Client: The target is a bacterial thioredoxin: MTAFVTEIENNQFDQQVLQQTKPVIVDFWAPWCGPCKAMAPAFASLAEAYQNQMIFTKCDVDINTTVAERYGIKSIPTLMIFQGGTPINSITGMVSQSVLEEAIQKALAGEASPAPFIVN

The starting nanobody is: QLQLVESGGGLVQPGGSLRLSCEASGFTVRDVALGWYRQAPGKQRELVAYITDEGSTNYADSVKGRFTISRDNAKNTVYLQMNSLRPEDTAIYYCAKLFWVGDRPSPSYWGKGTPVTVSS

Folding the sequences together gives this model.
């Protein structure tokens, strides 16, 4: 919806996220989720600020059900950072812009958290 | 895409039993939380019971000991066994797919509902 955030299209997750050489952050959300919508301005602001270093995307979990299952998305909002097709960090729940920016900076510095991703 | 189809509702006398079924398509019931809600005439929908992806169950106080929620992963179906039915259980019963927003289960998608009438 915003100029710097790409909405994941049905069946396009592999191309839009996994096959990218830059780090990709995915905002797993839904239109009915109040906290997801409340966090969107902060996400968009960071997308503009980091547009040359990271790809910012959003993924509606009700449209992309197979993707949500693949990555075990059970609560929203969930932010997941991918590098080289592999999740390297995730944040569950609404967080401040500064917490989100810290996670972005760690990913760009090459730091990975222990994989909270548990999947098929 | 997503589909939840309830069945098993009907007319029953007080003290009787019904088993409601909710067949899902477009996602796997094993991987998500699902719940039963009901809406009596002139009232808002209320949560009756839910089952998590791990199999934990939760019940409204008004139905504890009388209703049992269960899941059959092979049939991609969730059930609500309703025993010792009372006139105040009269409502349209809805199945819902749930996501967590914070610590609260939140319906993301609703079935069409199946009516249950308990009267002599």
């Amino acid at each position: 919806m915003t100029a710097f955030v790409t909405e994941i299209e049905n069946n396009q997750f592999d191309q839009q996220v996994l096959q990218q050489t830059k780090p990709v952050i995915v905002d797993f959300w839904a239109p009915w989720c109040g906290p997801c919508k409340a966090m969107a301005p902060a996400f968009a602001s960071l997308a503009e600020a980091y547009q040359n270093q990271m790809i910012f995307t959003k993924c509606d979990v009700d449209i992309n059900t197979t993707v949500a299952e693949r990555y075990g998305i059970k609560s929203i909002p969930t932010l997941m950072i991918f590098q080289g097709g592999t999740p390297i960090n995730s944040i569950t729940g609404m967080v401040s812009q500064s917490v989100l920016e810290e996670a972005i900076q760690k990913a760009l510095a090459g730091e990975a958290s222990p994989a909270p991703f548990i999947v098929n | 895409q997503l589909q939840l189809v309830e069945s098993g509702g009907g007319l029953v006398q007080p003290g009787g039993s019904l088993r409601l079924s909710c067949e899902a398509s477009g996602f796997t019931v094993r991987d998500v939380a699902l719940g039963w809600y009901r809406q009596a005439p002139g009232k808002q929908r209320e949560l009756v019971a839910y089952i998590t992806d791990e199999g934990s169950t939760n019940y409204a106080d008004s139905v504890k000991g009388r209703f049992t929620i269960s899941r059959d992963n092979a049939k991609n179906t969730v059930y609500l066994q309703m025993n010792s039915l009372r006139p105040e259980d009269t409502a349209i019963y809805y199945c819902a797919k749930l996501f967590w927003v914070g610590d609260r289960p939140s319906p993301s998608y609703w079935g069409k509902g199946t009516p249950v009438t308990v009267s002599s």

Consultant: However plausible they look, all structures and binding effects here are predicted, not measured.

Client: Numbering sequentially along each chain, the first variant is T28→S in the binder's CDR1. How does it fare?

Consultant: The starting design, our reference until something outscores it, has no reliable placement on the target, so T28's contacts are unknown. The variant scores about level with it. Its placement is also uncertain, leaving no contacts to interpret.

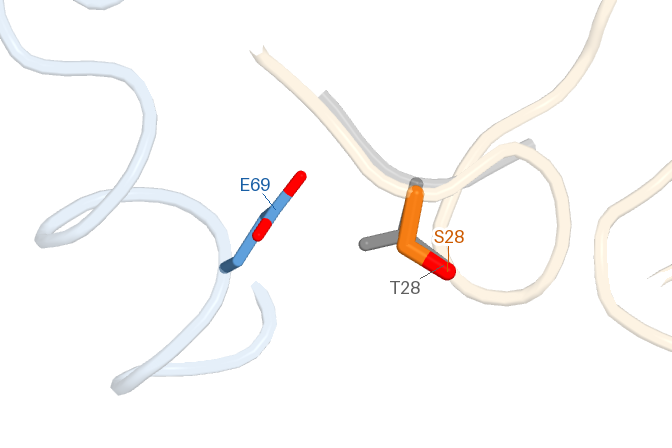
Binder mutation T28→S is shown with target E69, with the old side chain gray, the new one orange and the target blue. Each close-up shows one of several predicted models, with close polar atoms joined by dashes; the description keeps to bonds found in a majority of the models.

Client: What about D53→P in CDR2?

Consultant: D53 has no dependable contacts in this reference either. The mutation is predicted to diminish binding. Proline restricts the backbone and removes a negative charge, but the pose remains too doubtful to blame either effect.

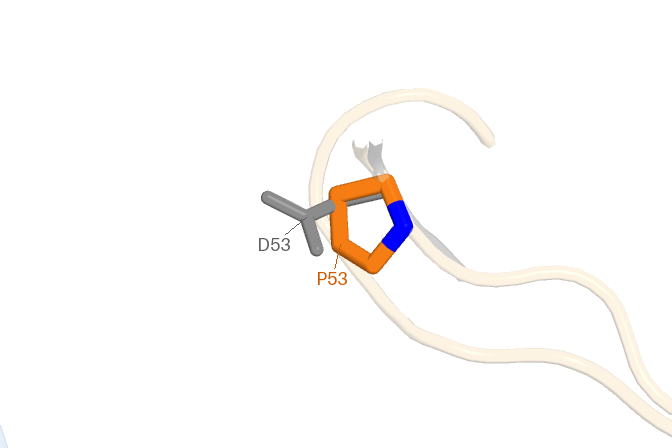
For D53→P, the old binder is laid onto the new pose, with no target residue near enough to draw.

Client: And S106→W in CDR3?

Consultant: Again, the old residue's partners are unknown. This variant is inferior by the score. Tryptophan adds considerable bulk, but with no trustworthy pose, the cause stays open.

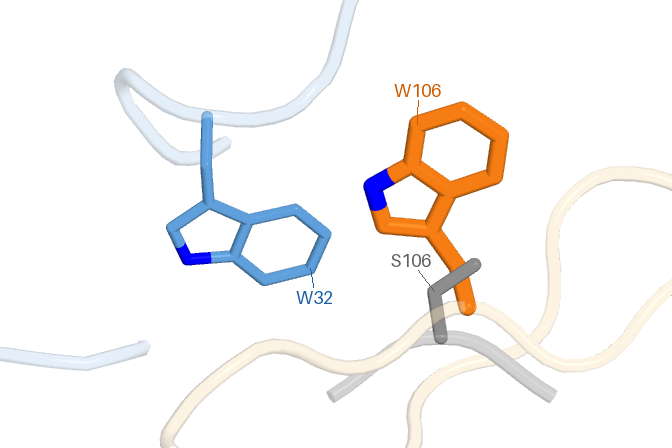
Binder mutation S106→W is shown with target W32.

Client: What does D31→L do in CDR1?

Consultant: D31 cannot be placed against the target with confidence. The variant is predicted to bind more tightly and becomes the reference. A credible pose now appears, with L31 resting against target E69. Aspartate may have repelled that glutamate, whereas leucine can lie along its carbon stem.

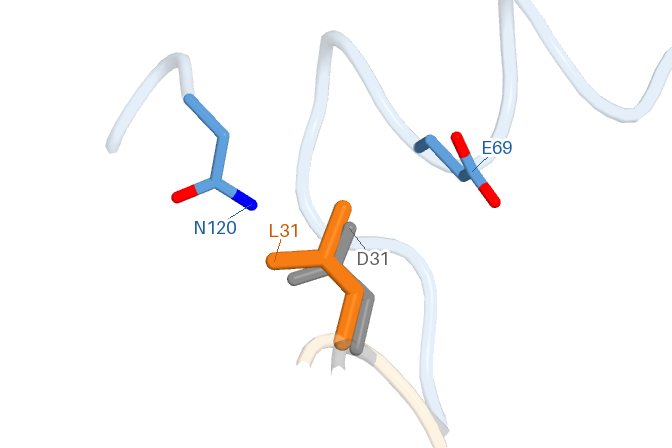
Binder mutation D31→L is shown with target E69 and N120.

Client: With L31 in place, how does S108→N in CDR3 compare?

Consultant: S108 sits against target W32. The variant scores far below the reference. The complex no longer has a well-defined pose, perhaps because asparagine is too large for the space beside that tryptophan.

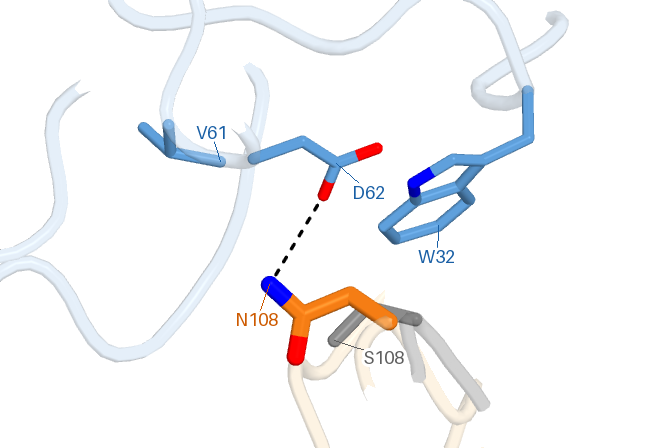
Binder mutation S108→N is shown with target W32, V61 and D62.

Client: What about W100→F, also in CDR3?

Consultant: W100 makes backbone-to-backbone hydrogen bonds with target K74 and I76 and leans on S75. Predicted binding is essentially unchanged, so W100 stays. Phenylalanine keeps all these contacts, suggesting that a smaller aromatic ring is enough.

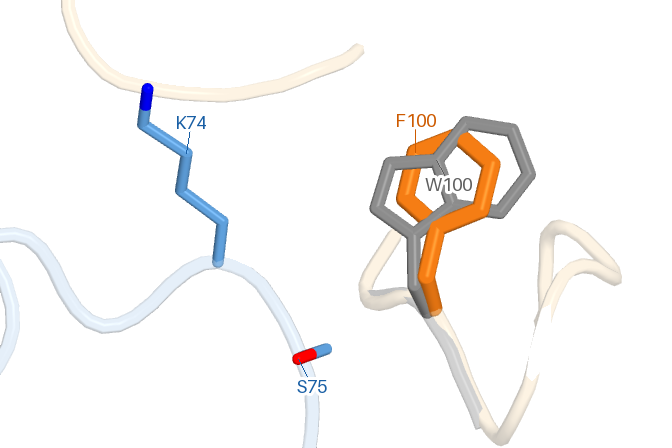
Binder mutation W100→F is shown with target K74 and S75.

Client: And next door, F99→Y?

Consultant: F99 nestles among target loop residues W32, V61, I73 and K74. The mutation is predicted to boost binding and joins L31 in the reference. Tyrosine keeps those neighbors and also reaches target I76, so its hydroxyl probably extends the fit while the ring preserves the packing.

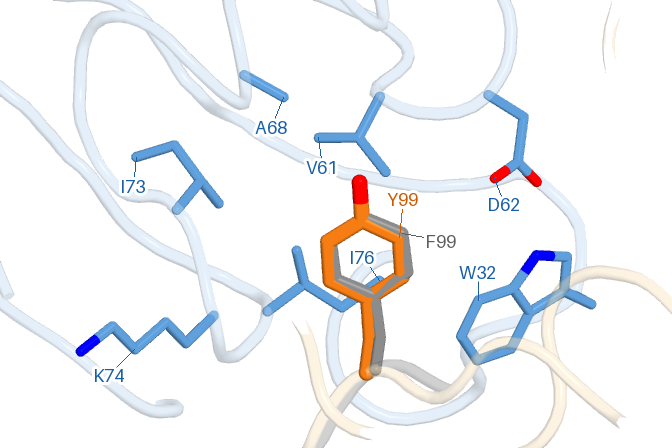
Binder mutation F99→Y is shown with target W32, V61, D62, A68, I73, K74 and I76.

Client: Back in CDR1, what happens with V32→N?

Consultant: The binder's V32 has no consistent contact with the target. This variant is far superior by the score, and the reference now carries L31, N32 and Y99. N32 forms a hydrogen bond with target E69. Its amide can donate to the carboxylate, as valine's side chain cannot, which likely explains the gain.

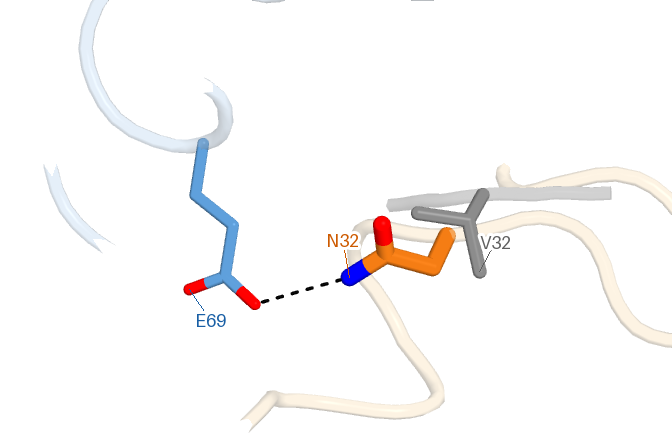
Binder mutation V32→N is shown with target E69.

Client: How does S108→R do on that background?

Consultant: S108 still lies against target W32. The variant is predicted to bind much more weakly. Arginine keeps that contact and forms a salt bridge with target D62, which binder Y109 now also touches and hydrogen-bonds. However, Y99 loses its packing against target I73 and K74. Accommodating the long side chain may shift CDR3 at a cost the new bonds cannot repay.

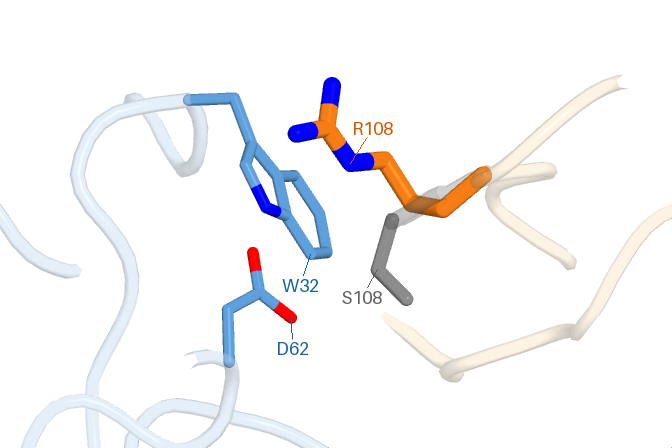
Binder mutation S108→R is shown with target W32 and D62.

Client: What about L31→I?

Consultant: L31 rests on target E69. Its isomer scores below the reference, although it touches both E69 and target N120. The contacts don't explain the drop; branching nearer the backbone may suit this loop less well.

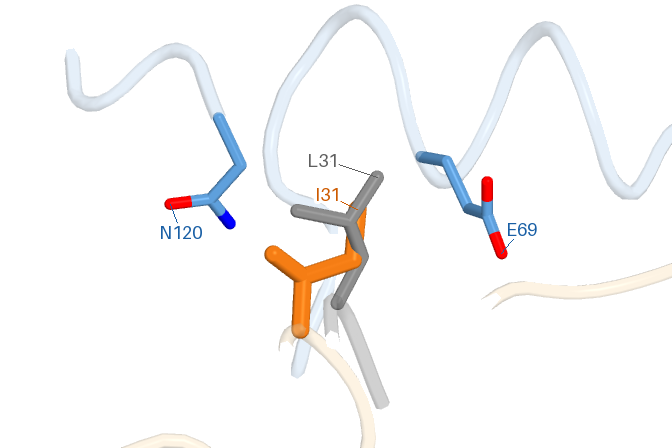
Binder mutation L31→I is shown with target E69 and N120.

Client: And S108→V?

Consultant: This replaces the serine beside target W32, and is predicted to diminish binding sharply. Valine still meets W32, and binder Y109 gains contact with target D62. But the backbone hydrogen bond from binder G26 to target T65 disappears, as does Y99's contact with target I73. Even modest extra bulk seems to disturb how the binder sits.

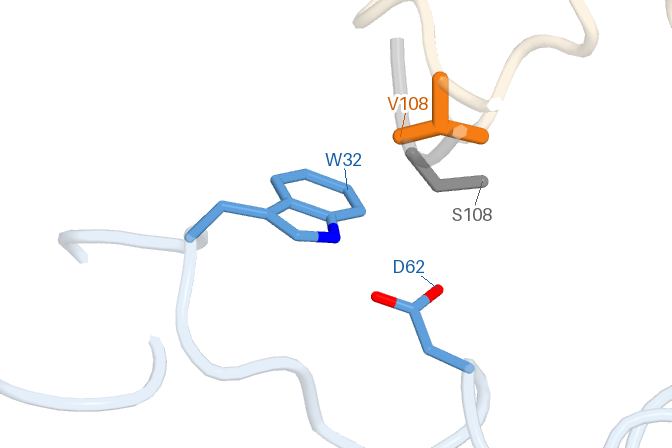
Binder mutation S108→V is shown with target W32 and D62.

Client: How does L31→F compare?

Consultant: Leucine's partner is target E69, as before. The two designs score about the same, and L31 stays. Phenylalanine touches target E69 and N120, while binder F27 picks up target T65. There appears to be room for a ring, though the added contacts bring no clear advantage.

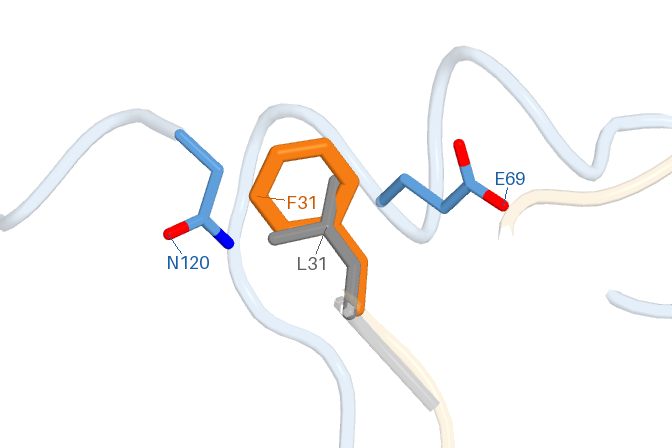
Binder mutation L31→F is shown with target E69 and N120.

Client: What does T28→I do?

Consultant: In this reference, T28 hydrogen-bonds to target E69 through both backbone and side chain. The variant is inferior by the score. Isoleucine retains the backbone bond, but its side chain merely rests against E69, so the missing hydroxyl is the likely cost.

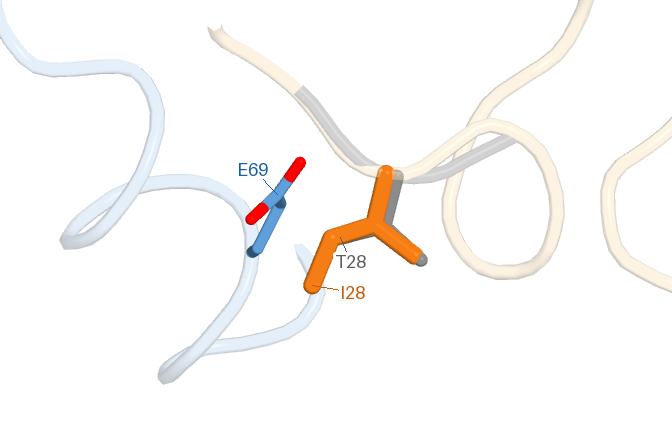
Binder mutation T28→I is shown with target E69.

Client: What about S108→N, now that N32 and Y99 are present?

Consultant: Serine's contact is again target W32. The variant scores far below the reference. This time the pose is interpretable: asparagine touches W32 and hydrogen-bonds to target D62, but binder G26 loses its bond to target T65. Every replacement tried here is larger than serine, which points to limited space.

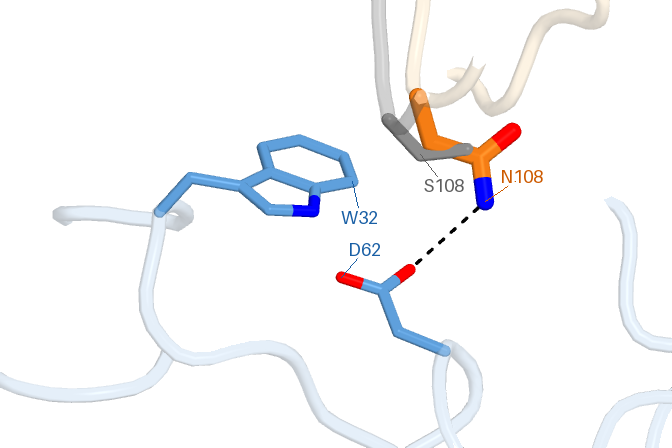
Binder mutation S108→N is shown with target W32 and D62.

Client: And L31→R?

Consultant: L31 lies against the acidic target E69. With arginine, the design is predicted to bind far more weakly. One might expect a salt bridge, but no reliable pose emerges to show any contacts. Since aspartate also trails leucine, this position seems to prefer a hydrophobic side chain to either charge.

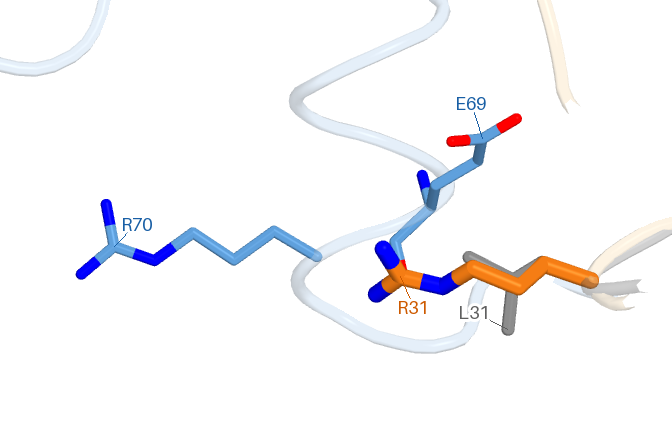
The L31→R variant is laid onto the earlier design's pose, with target E69 and R70 drawn.

Client: How does W100→L fare?

Consultant: W100 pairs its backbone with target K74 and I76 and touches S75. The mutation is predicted to diminish binding. Leucine keeps the same contacts, so they don't account for the result. Given that phenylalanine is tolerated, a flat aromatic ring may cover S75 or support the loop better.

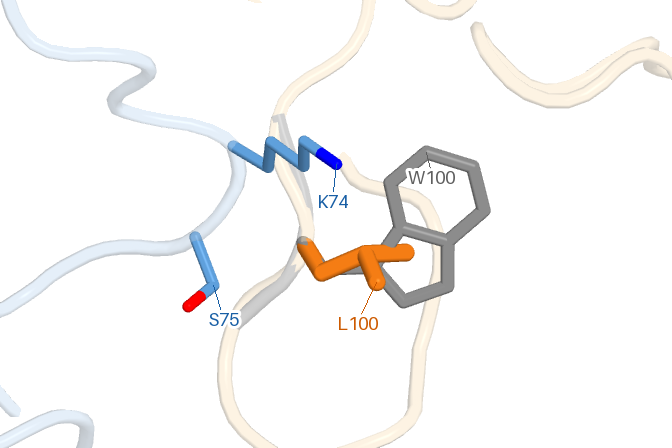
Binder mutation W100→L is shown with target K74 and S75.

Client: Which design is best overall?

Consultant: The one carrying D31→L + V32→N + F99→Y. It scores far above the start and has a confidently predicted interface. Its sequence is: QLQLVESGGGLVQPGGSLRLSCEASGFTVRLNALGWYRQAPGKQRELVAYITDEGSTNYADSVKGRFTISRDNAKNTVYLQMNSLRPEDTAIYYCAKLYWVGDRPSPSYWGKGTPVTVSS

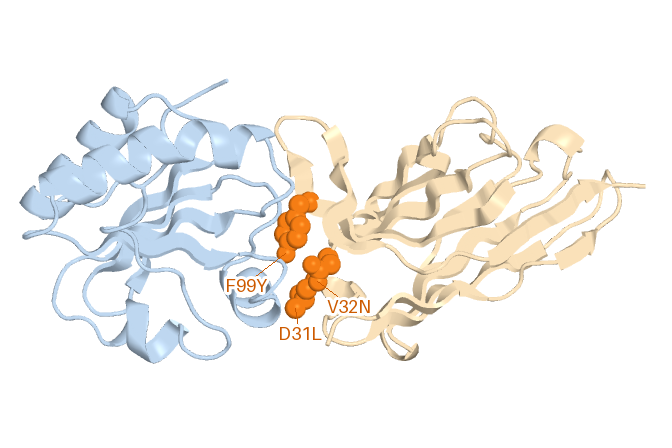
The whole final complex is shown with the target pale blue, the binder pale orange and the side chains that differ from the start as orange spheres.

Client: So what does this target want from a binder?

Consultant: The predictions favor a CDR1 gathered around the target helix bearing T65 and E69. Binder T28 and N32 supply hydrogen bonds to E69, with leucine or phenylalanine at 31 packed alongside, while G26 and framework L2 meet T65.

In CDR3, they favor tyrosine at 99 among the target's loops, an aromatic residue at 100 with its backbone paired to target K74 and I76, and a small serine at 108 against target W32. Binder V101 covers target W32, C33 and P35, and binder S106 also touches W32. In CDR2, D53 and E54 form salt bridges with target K74. The contributions of these last four binder residues are untested in a reliable pose.

The predictions argue against charge or isoleucine at binder position 31, losing the hydroxyl at 28, leucine at 100, and larger residues at 108, where new contacts come with losses elsewhere. Proline at 53 and tryptophan at 106 are also disfavored, though only in the poorly placed starting design.